# Side-chain chemistry at a minibinder interface with a *Mesorhizobium* thermonuclease family protein

A protein surface that mixes greasy side chains with hydroxyls, charges and exposed backbone poses a chemical problem: a binder must cover the nonpolar parts without depriving the polar groups of hydrogen-bond partners. The site considered here is of this kind, and spans helices, strands and loops of a thermonuclease family protein from *Mesorhizobium*. The sequence used may be a single domain of that protein.

Target sequence: MTIGVLAFATPKVPKAVPKLAEIKDIKGRLTVLTANSFEVDGTSIVLCGVRPSGTTSAEKVAHSVRLSYENAYVKCKPVGGGTPCDGKTVATLGRFIVAQCKIDGALDLATALTESGFLCGTIPVYKSC

Starting binder sequence: SLKSLIERIIKRFKKIIRAVSKGVSKWQRRKFRSLLRYAEEILRRLGEMSEEEREDALIEMRFLLGYLIFRAKYIRRERERERERERERERE

Predicted starting complex, target first:
């Protein structure tokens, strides 16, 4: 008499894709990758709602952002994790997490970068060029 | 001249940094010093630069000036919010 055979014949279950609400805030010292993308605690981040101007070399803009913000302490909230940038932007761009980040818990990084003239807003909350 | 323009921008950097240096974090002071050092290096090397390099340097100095103006305004606003909170406590 064989009992318990049922538990072991299931097909391989695909890994669930994590929901946006399950992606935790990303905190740490920021490393500048480009003018609008960073590494924070091993996670690659791209800022939601902003773009380079296109009138200045991307490398020169990134160098200036690095001079200004390298190693700032940030907390980044992914799109859909309570910070729905424009309601239309997807939560990932390749291996990058699309997020909004705050410096020292208070200053929104995209706001700082657009108000300072490094980047251009692509949504109404950020200063356009 | 480009040299005198960059010299004026550097003087403005120093004025802004001096005006807000009290009460900023150690990290922020290091960033200000690093920015000023970088700007002074641009000025020192200006005679060695091609015309294209000089234009790029001016663009970058504009970015850094924009950064300093924004950070100074932000720091001043945070100081004023702290003073307002203290005044509200004192009215009780």
């Amino acid at each position: 008499m064989t009992i318990g055979v049922l538990a072991f014949a299931t097909p391989k279950v695909p890994k669930a894709v994590p929901k946006l609400a399950e992606i935790k805030d990303i905190k740490g010292r920021l490393t500048v990758l480009t003018a609008n993308s960073f590494e924070v605690d091993g996670t690659s981040i791209v800022l939601c709602g902003v773009r380079p101007s296109g009138t200045t070399s991307a490398e020169k803009v990134a160098h200036s952002v690095r001079l200004s913000y390298e190693n700032a302490y940030v907390k980044c909230k992914p799109v859909g994790g309570g910070t729905p940038c424009d309601g239309k932007t997807v939560a990932t761009l390749g291996r990058f997490i699309v997020a909004q980040c705050k410096i020292d818990g208070a200053l929104d990084l995209a706001t700082a970068l657009t108000e300072s003239g490094f980047l251009c807003g692509t949504i109404p909350v950020y200063k356009s060029c | 001249s480009l040299k005198s323009l960059i010299e004026r921008i550097i003087k403005r950097f120093k004025k802004i940094i001096r005006a807000v240096s009290k009460g900023v974090s150690k990290w922020q002071r290091r960033k200000f010093r690093s920015l000023l050092r970088y700007a002074e290096e641009i000025l020192r090397r200006l005679g060695e630069m091609s015309e294209e390099e000089r234009e790029d340097a001016l663009i970058e100095m504009r970015f850094l000036l924009g950064y300093l103006i924004f950070r100074a305004k932000y720091i001043r606003r945070e100081r004023e919010r702290e003073r307002e909170r203290e005044r509200e406590r004192e009215r009780e």

The 92-residue minibinder meets the target through its second and third helices. All structures and effects described here are computed, from an assessment of the predicted interface, and none is measured. Each design is made from the best so far, called the incumbent, and compared with it. Mutated positions always belong to the binder.

## The middle of the third helix

The first design combines Asp56 to Ile with Phe63 to Leu, and it ranks lower than the starting binder. In the original, Asp56 forms a salt bridge with target Lys60, while Phe63 lies against target Thr56, Val61, Ser64, Gly117 and Phe118. The mutant cannot be placed reliably on the target. Isoleucine cannot pair with a charge and leucine offers less surface than a ring, but this design does not separate the two effects.

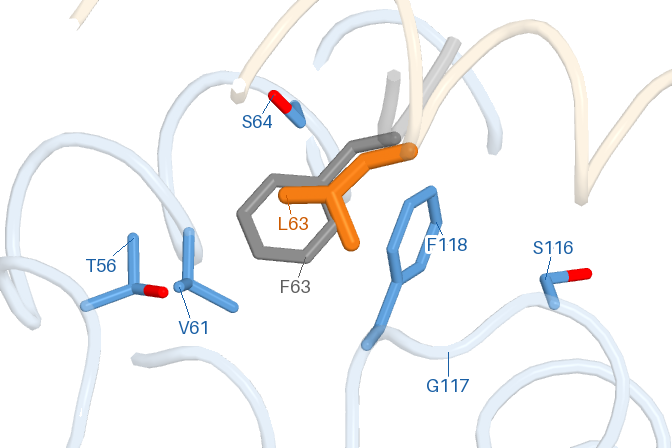
Binder Phe63 to Leu near target Thr56, Val61, Gly117 and Phe118, with the old side chain gray, the new one orange and target residues blue. Only one of the repeated predictions is pictured each time, with dashes for its possible hydrogen bonds; only those that persist from model to model count as bonds in the text.

Leu64 to Tyr is predicted to impair binding severely. The leucine rests on target Ser64 and Leu67, and with tyrosine the model finds no dependable arrangement of the complex. A long, rigid ring with a polar tip may fit poorly where a compact aliphatic group sits against the target helix.

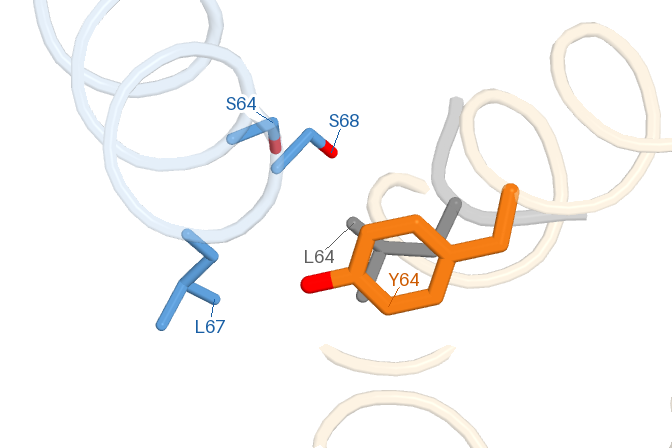
Binder Leu64 to Tyr, with target Ser64, Leu67 and Ser68.

Leu64 to Lys also ranks far lower, and again the binder's position is uncertain. Lysine is flexible, but it brings a charge to a leucine-to-leucine contact, where shedding its water would probably be costly. The starting binder remains the incumbent.

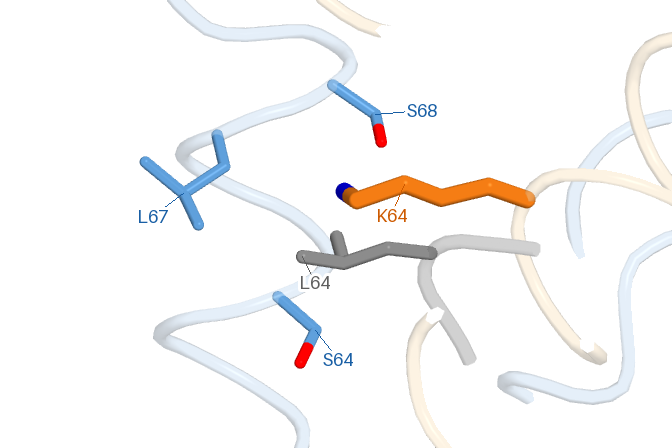
Binder Leu64 to Lys beside target Ser64, Leu67 and Ser68.

## Across the two contacting helices

Phe70 to Val is predicted to improve binding and becomes the incumbent. Valine gives up the ring's contact with target Leu107 but keeps those with Ala112, Glu115 and Ser116. Salt bridges appear nearby, from binder Arg71 to target Asp104 and from binder Lys73 to target Glu115. The smaller side chain plausibly lets the helix settle where these charges can pair.

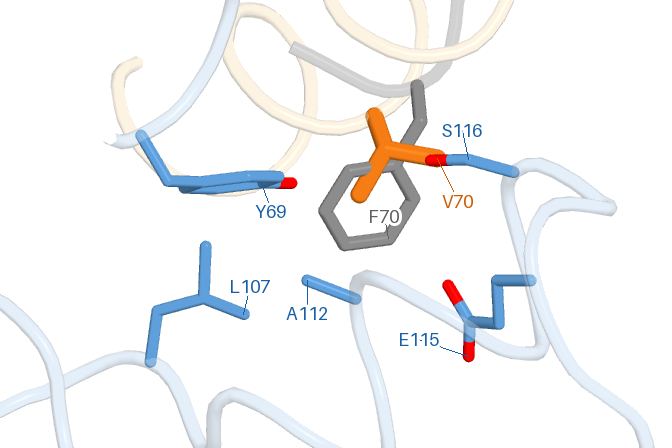
Binder Phe70 to Val, with target Leu107, Ala112, Glu115 and Ser116.

Together, Tyr38 to Leu and Tyr74 to Asp are strongly disfavored by the calculation. In the incumbent, Tyr38 on the second helix touches target Leu67, and Tyr74 on the third touches target Leu107. Without the two rings, no reliable complex emerges. Both leucines may lose cover, and the aspartate may be repelled by target Glu115, though neither mutation can be blamed individually.

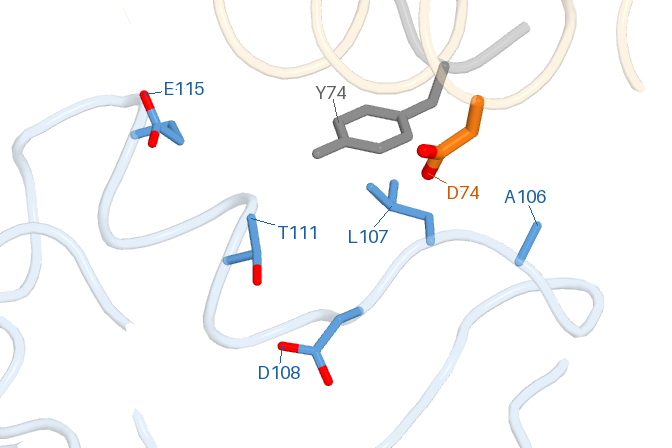
Binder Tyr74 to Asp near target Leu107, Thr111 and Glu115.

Lys31 to Glu is predicted to diminish binding sharply. The lysine lies along target Leu67 and Ser68 and hydrogen-bonds to the Leu67 backbone, whereas the glutamate variant has no well-defined placement. An ammonium group can donate hydrogen bonds to backbone carbonyls and a carboxylate cannot, which probably accounts for the loss.

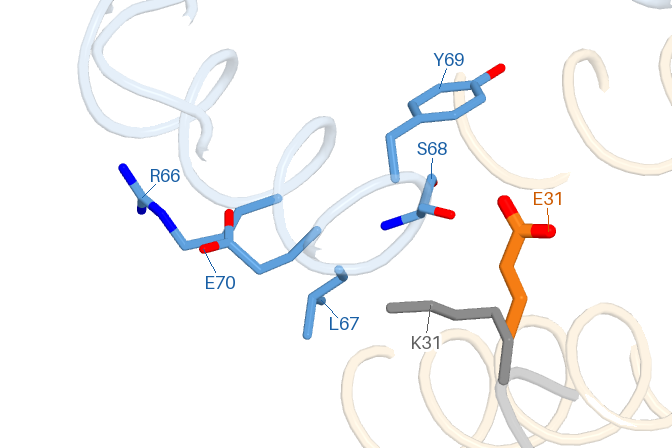
Binder Lys31 to Glu, with target Arg66, Leu67 and Ser68.

With Tyr67 to Glu, the design again ranks far lower. The binder's tyrosine nestles among target Ser68, Tyr69 and Phe118, and its replacement leaves the model unsure how the proteins meet. Exchanging a ring for a charge among aromatic neighbors likely sacrifices packing and adds a desolvation penalty. The Val70 design stays the incumbent.

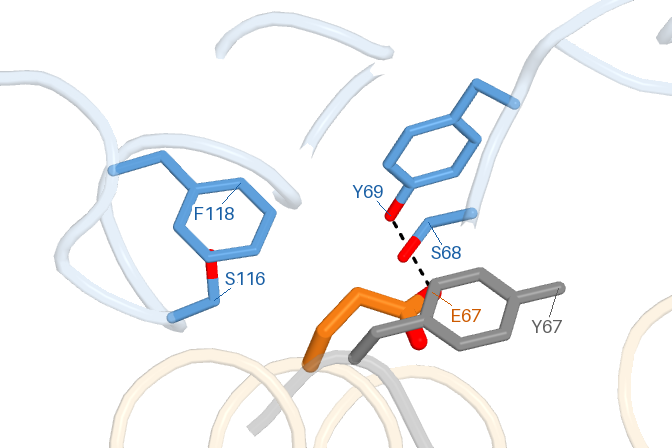
Binder Tyr67 to Glu among target Ser68, Tyr69 and Phe118.

## Along the third helix

The calculation favors Gly66 to Asn, which is carried forward. Glycine hydrogen-bonds to target Ser116 through its own backbone. Asparagine bonds to the backbone of that serine and also rests against it, so a short polar side chain seems to make use of vacant space. Elsewhere, binder Lys31 gains a hydrogen bond to the target Glu70 backbone, binder Arg71 reaches target Leu107, and binder Tyr74 meets target Glu115.

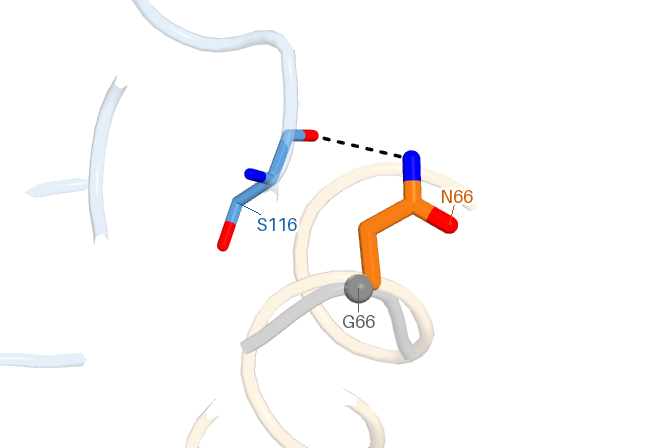
Binder Gly66 to Asn next to target Ser116.

Asp56 to Glu with Ala57 to Thr is predicted to boost binding, and both mutations enter the incumbent. The longer acid exchanges the salt bridge to target Lys60 for a hydrogen bond to target Thr56, while position 57 has no lasting contact in either form. Binder Ile59 now meets target Thr56, and binder Leu64 touches target Ser64. Binder Lys31 switches a backbone bond from target Glu70 to Arg66, and binder Leu35 and Phe63 lose target Leu67 and Val61, respectively. The pattern suggests a small reseating of the binder, for which neither mutation can take sole credit.

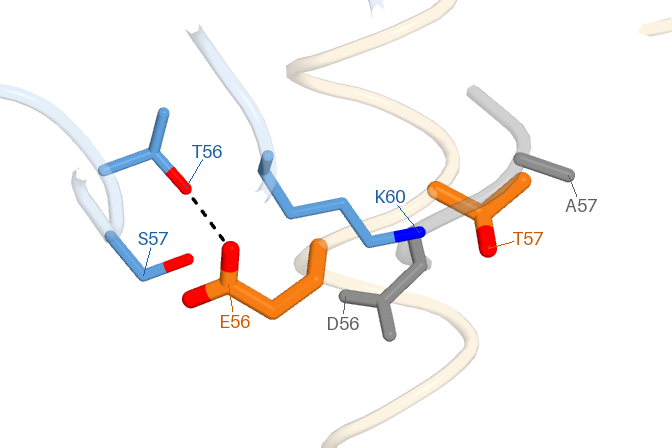
Binder Asp56 to Glu and Ala57 to Thr, with target Thr56, Ser57 and Lys60.

Tyr74 to Gln ranks far below the incumbent. Tyrosine lies against target Leu107 and Glu115 and hydrogen-bonds to the latter, whereas glutamine only grazes Leu107. Binder Lys31 gains a contact with target Tyr69, but the Lys73 salt bridge, the Ile59 contact and a hydrogen bond from binder Tyr67 to the target Ser68 backbone all disappear. An amide apparently cannot replace a side chain that supplies both a broad nonpolar face and a hydroxyl.

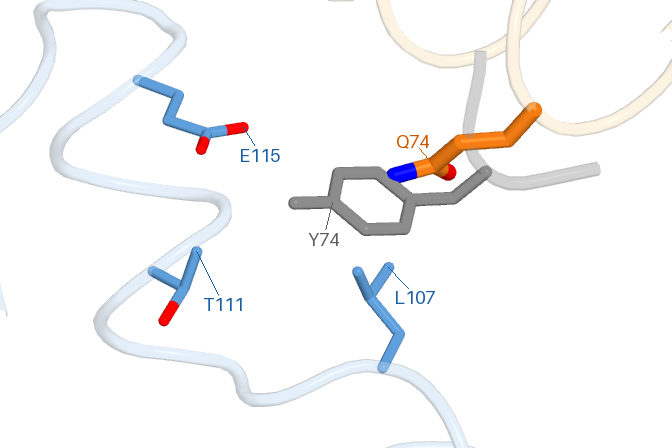
Binder Tyr74 to Gln, with target Leu107, Thr111 and Glu115.

## The rim and center of the interface

Combining Trp27 to Glu with Asn66 to Ser is predicted to impair binding greatly. Trp27, on the second helix, covers target Tyr69, Asn71 and Ala72 and hydrogen-bonds to the Glu70 backbone, while Asn66 engages target Ser116. The double mutant has no trustworthy placement. Replacing an indole with an acid is the more drastic chemical change, but the shorter serine may contribute too.

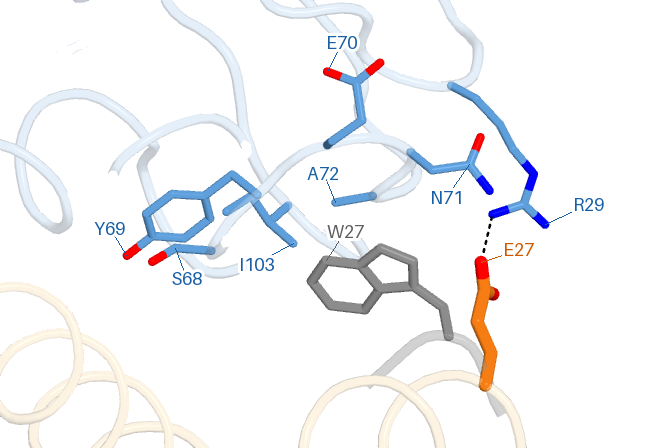
Binder Trp27 to Glu near target Tyr69, Glu70, Asn71 and Ala72.

Phe63 to Leu, now made alone, ranks higher and becomes the incumbent. At this stage the phenylalanine contacts target Thr56 and Phe118. Leucine keeps Phe118 and trades Thr56 for Gly117, and binder Glu60 comes to rest against target Lys60. A smaller hydrophobic group may fit this loop more closely. The lower rank of the first design could therefore reflect Ile56, although the surrounding sequence has changed since then.

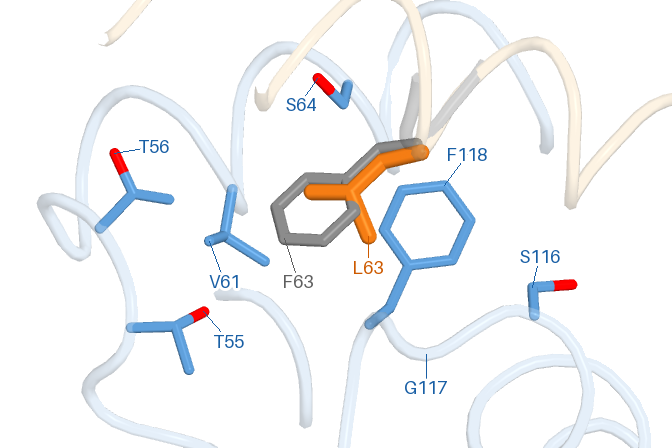
Binder Phe63 to Leu, with target Thr56, Gly117 and Phe118.

Leu64 to Gln with Glu78 to Ser is disfavored by the calculation. Glutamine retains the contact with target Leu67 and hydrogen-bonds to target Ser68 and the Ser64 backbone, but binder Tyr67 loses its own bond to the Ser68 backbone. Position 78 gives up only a faint contact with target Ala106. The new hydrogen bonds may not repay the cost of burying an amide. That reading agrees with the tyrosine and lysine results at position 64, although Ser78 is a confounding factor.

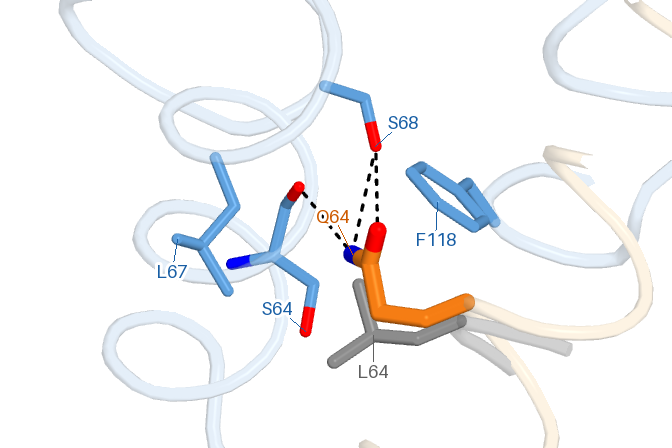
Binder Leu64 to Gln, with target Ser64, Leu67 and Ser68.

Glu60 to Gln with Glu78 to Gln leaves predicted binding about unchanged, and the incumbent stands. Gln60 keeps the hydrogen bonds to target His63 and Ser64, and replaces the salt bridge to target Lys60 with a bond to its backbone. Position 78 still only brushes target Ala106. Binder Glu56 and Ile59 gain contacts with target Lys60 and Thr55, respectively, while binder Val70 loses target Ser116 and binder Tyr74 loses target Glu115. Hydrogen bonding seems to matter more than charge at position 60.

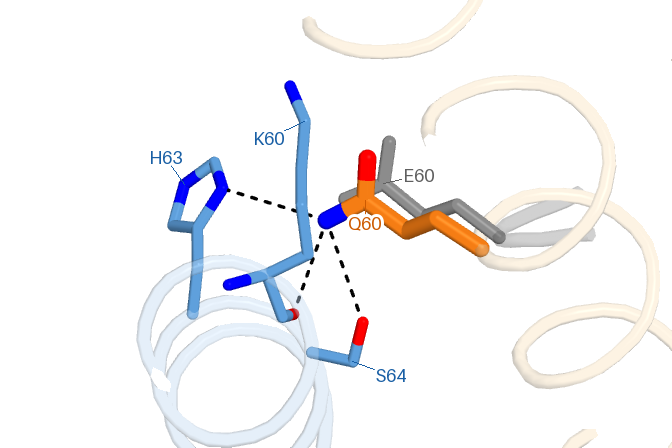
Binder Glu60 to Gln beside target Lys60, His63 and Ser64.

The pair Val70 to Ala and Glu78 to Pro is predicted to diminish binding. Of valine's partners, target Ala112, Glu115 and Ser116, alanine keeps only a glancing touch on the last. Proline makes no persistent contact, and binder Lys73 and Tyr74 both lose their hold on target Glu115. Alanine may be too small where phenylalanine was too large, but proline could also distort the helix, so the cause is unresolved.

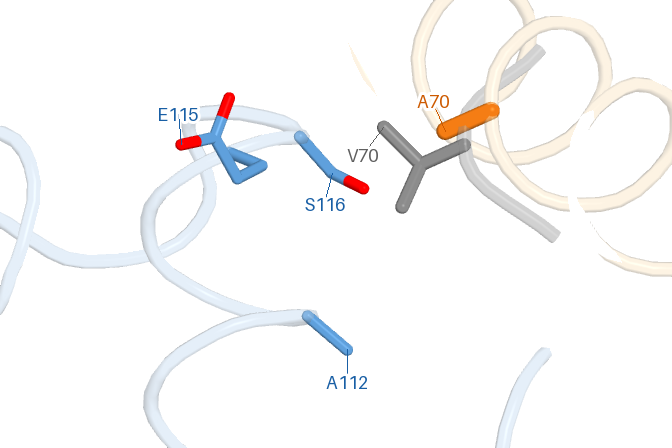
Binder Val70 to Ala, with target Ala112, Glu115 and Ser116.

## The second helix and outlying positions

Ser21 to Phe makes no appreciable difference to the rank and is not kept. Neither residue at this loop position engages the target consistently, so the added ring presumably has nothing there to bury.

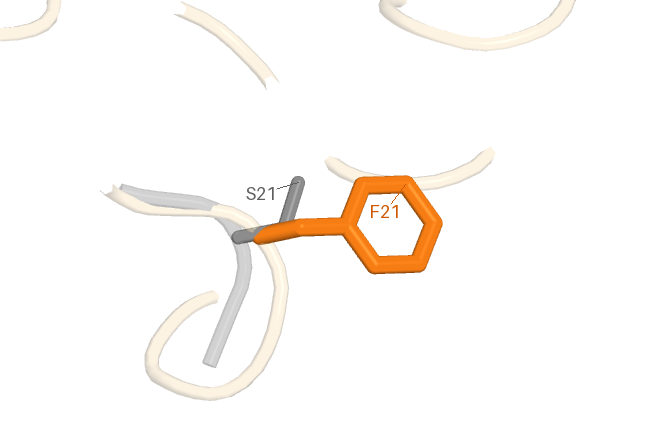
Binder Ser21 to Phe, with no target residue near enough to be drawn.

The calculation strongly disfavors Tyr38 to Arg. Tyrosine spans target His63 and Leu67, while arginine retains only Leu67. Binder Glu56 gains a salt bridge to target Lys60 and binder Leu35 regains target Leu67. However, binder Lys31 loses its bond to the target Arg66 backbone, and binder Ile59 and Glu60 lose packing against target Thr56 and Lys60, respectively. A flat, neutral ring probably suits this spot better than a cation near the target's basic residues.

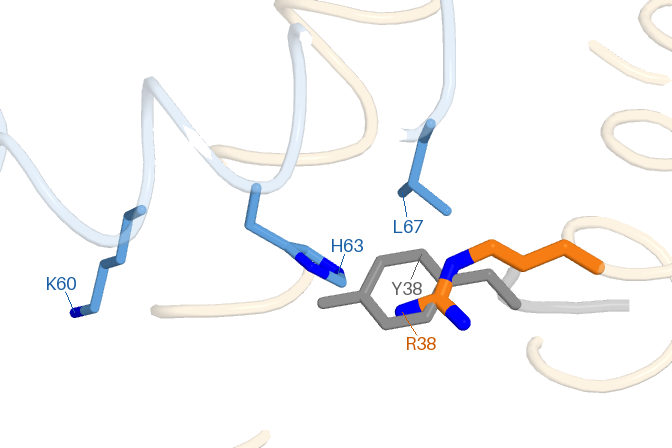
Binder Tyr38 to Arg, with target Lys60, His63 and Leu67.

Trp27 to Phe ranks about level with the incumbent, which is retained. Phenylalanine still covers target Asn71 and Ala72, but loses Tyr69 and cannot donate a hydrogen bond to the Glu70 backbone. Binder Lys31 takes up a bond to that backbone, while losing its packing against target Leu67. This compensation may be why the smaller ring suffices.

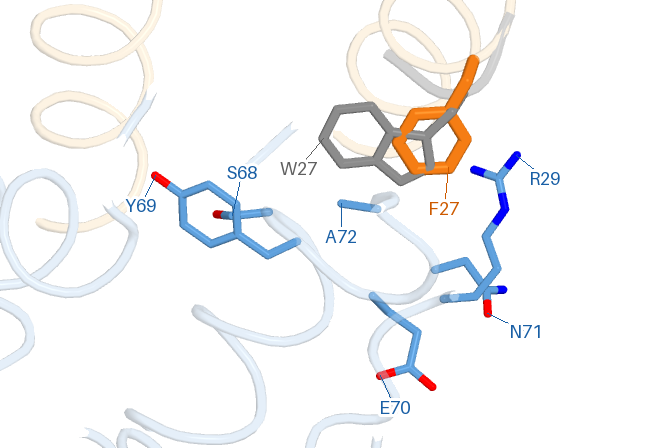
Binder Trp27 to Phe near target Tyr69, Glu70, Asn71 and Ala72.

Glu7 to Lys is neutral in the calculation and is not adopted. This first-helix position has no sustained target contact with either charge, which likely explains the indifference.

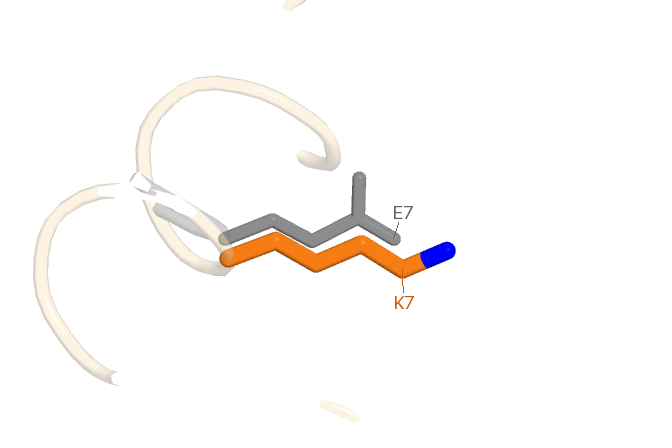
Binder Glu7 to Lys, with no target residue within drawing range.

## The resulting complex

The best design overall carries Asp56 to Glu, Ala57 to Thr, Phe63 to Leu, Gly66 to Asn and Phe70 to Val, all on the third helix. It ranks far higher than the starting binder, and its interface is predicted with confidence.

Final binder sequence: SLKSLIERIIKRFKKIIRAVSKGVSKWQRRKFRSLLRYAEEILRRLGEMSEEEREETLIEMRLLLNYLIVRAKYIRRERERERERERERERE

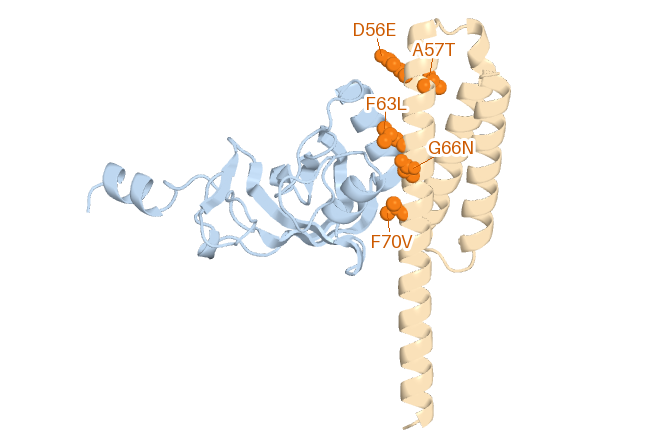
The whole final complex, with the target pale blue, the binder pale orange and side chains that differ from the start as orange spheres.

## What the target asks of a binder

The predictions favor aromatic side chains at several binder positions: Tyr38 over target His63 and Leu67, Tyr67 among target Ser68, Tyr69 and Phe118, and Tyr74 across target Leu107 and Glu115. At position 27, either tryptophan or phenylalanine serves against target Asn71 and Ala72. Between these rings, medium-sized aliphatic groups are preferred, with Leu63 at target Gly117 and Phe118, Leu64 at target Ser64 and Leu67, and Val70 at target Ala112, Glu115 and Ser116.

The favored polar residues have specific partners. Binder Lys31 bonds to the backbone of target Arg66 and Leu67, binder Asn66 bonds to that of target Ser116, and binder Lys73 pairs with target Glu115. Position 60 accepts glutamate or glutamine as a partner for target His63 and Ser64. Glu56 and Thr57 are favored as a pair, though neither keeps a steady contact in the final model, and the changes tried at positions 7 and 21 matter little.

The calculations argue against replacing the interface tyrosines with charged or amide side chains, reversing the charge at position 31, and putting bulky or polar residues at position 64. They also caution against assuming that larger is better, since leucine at 63 and valine at 70 each rank above phenylalanine as single mutations.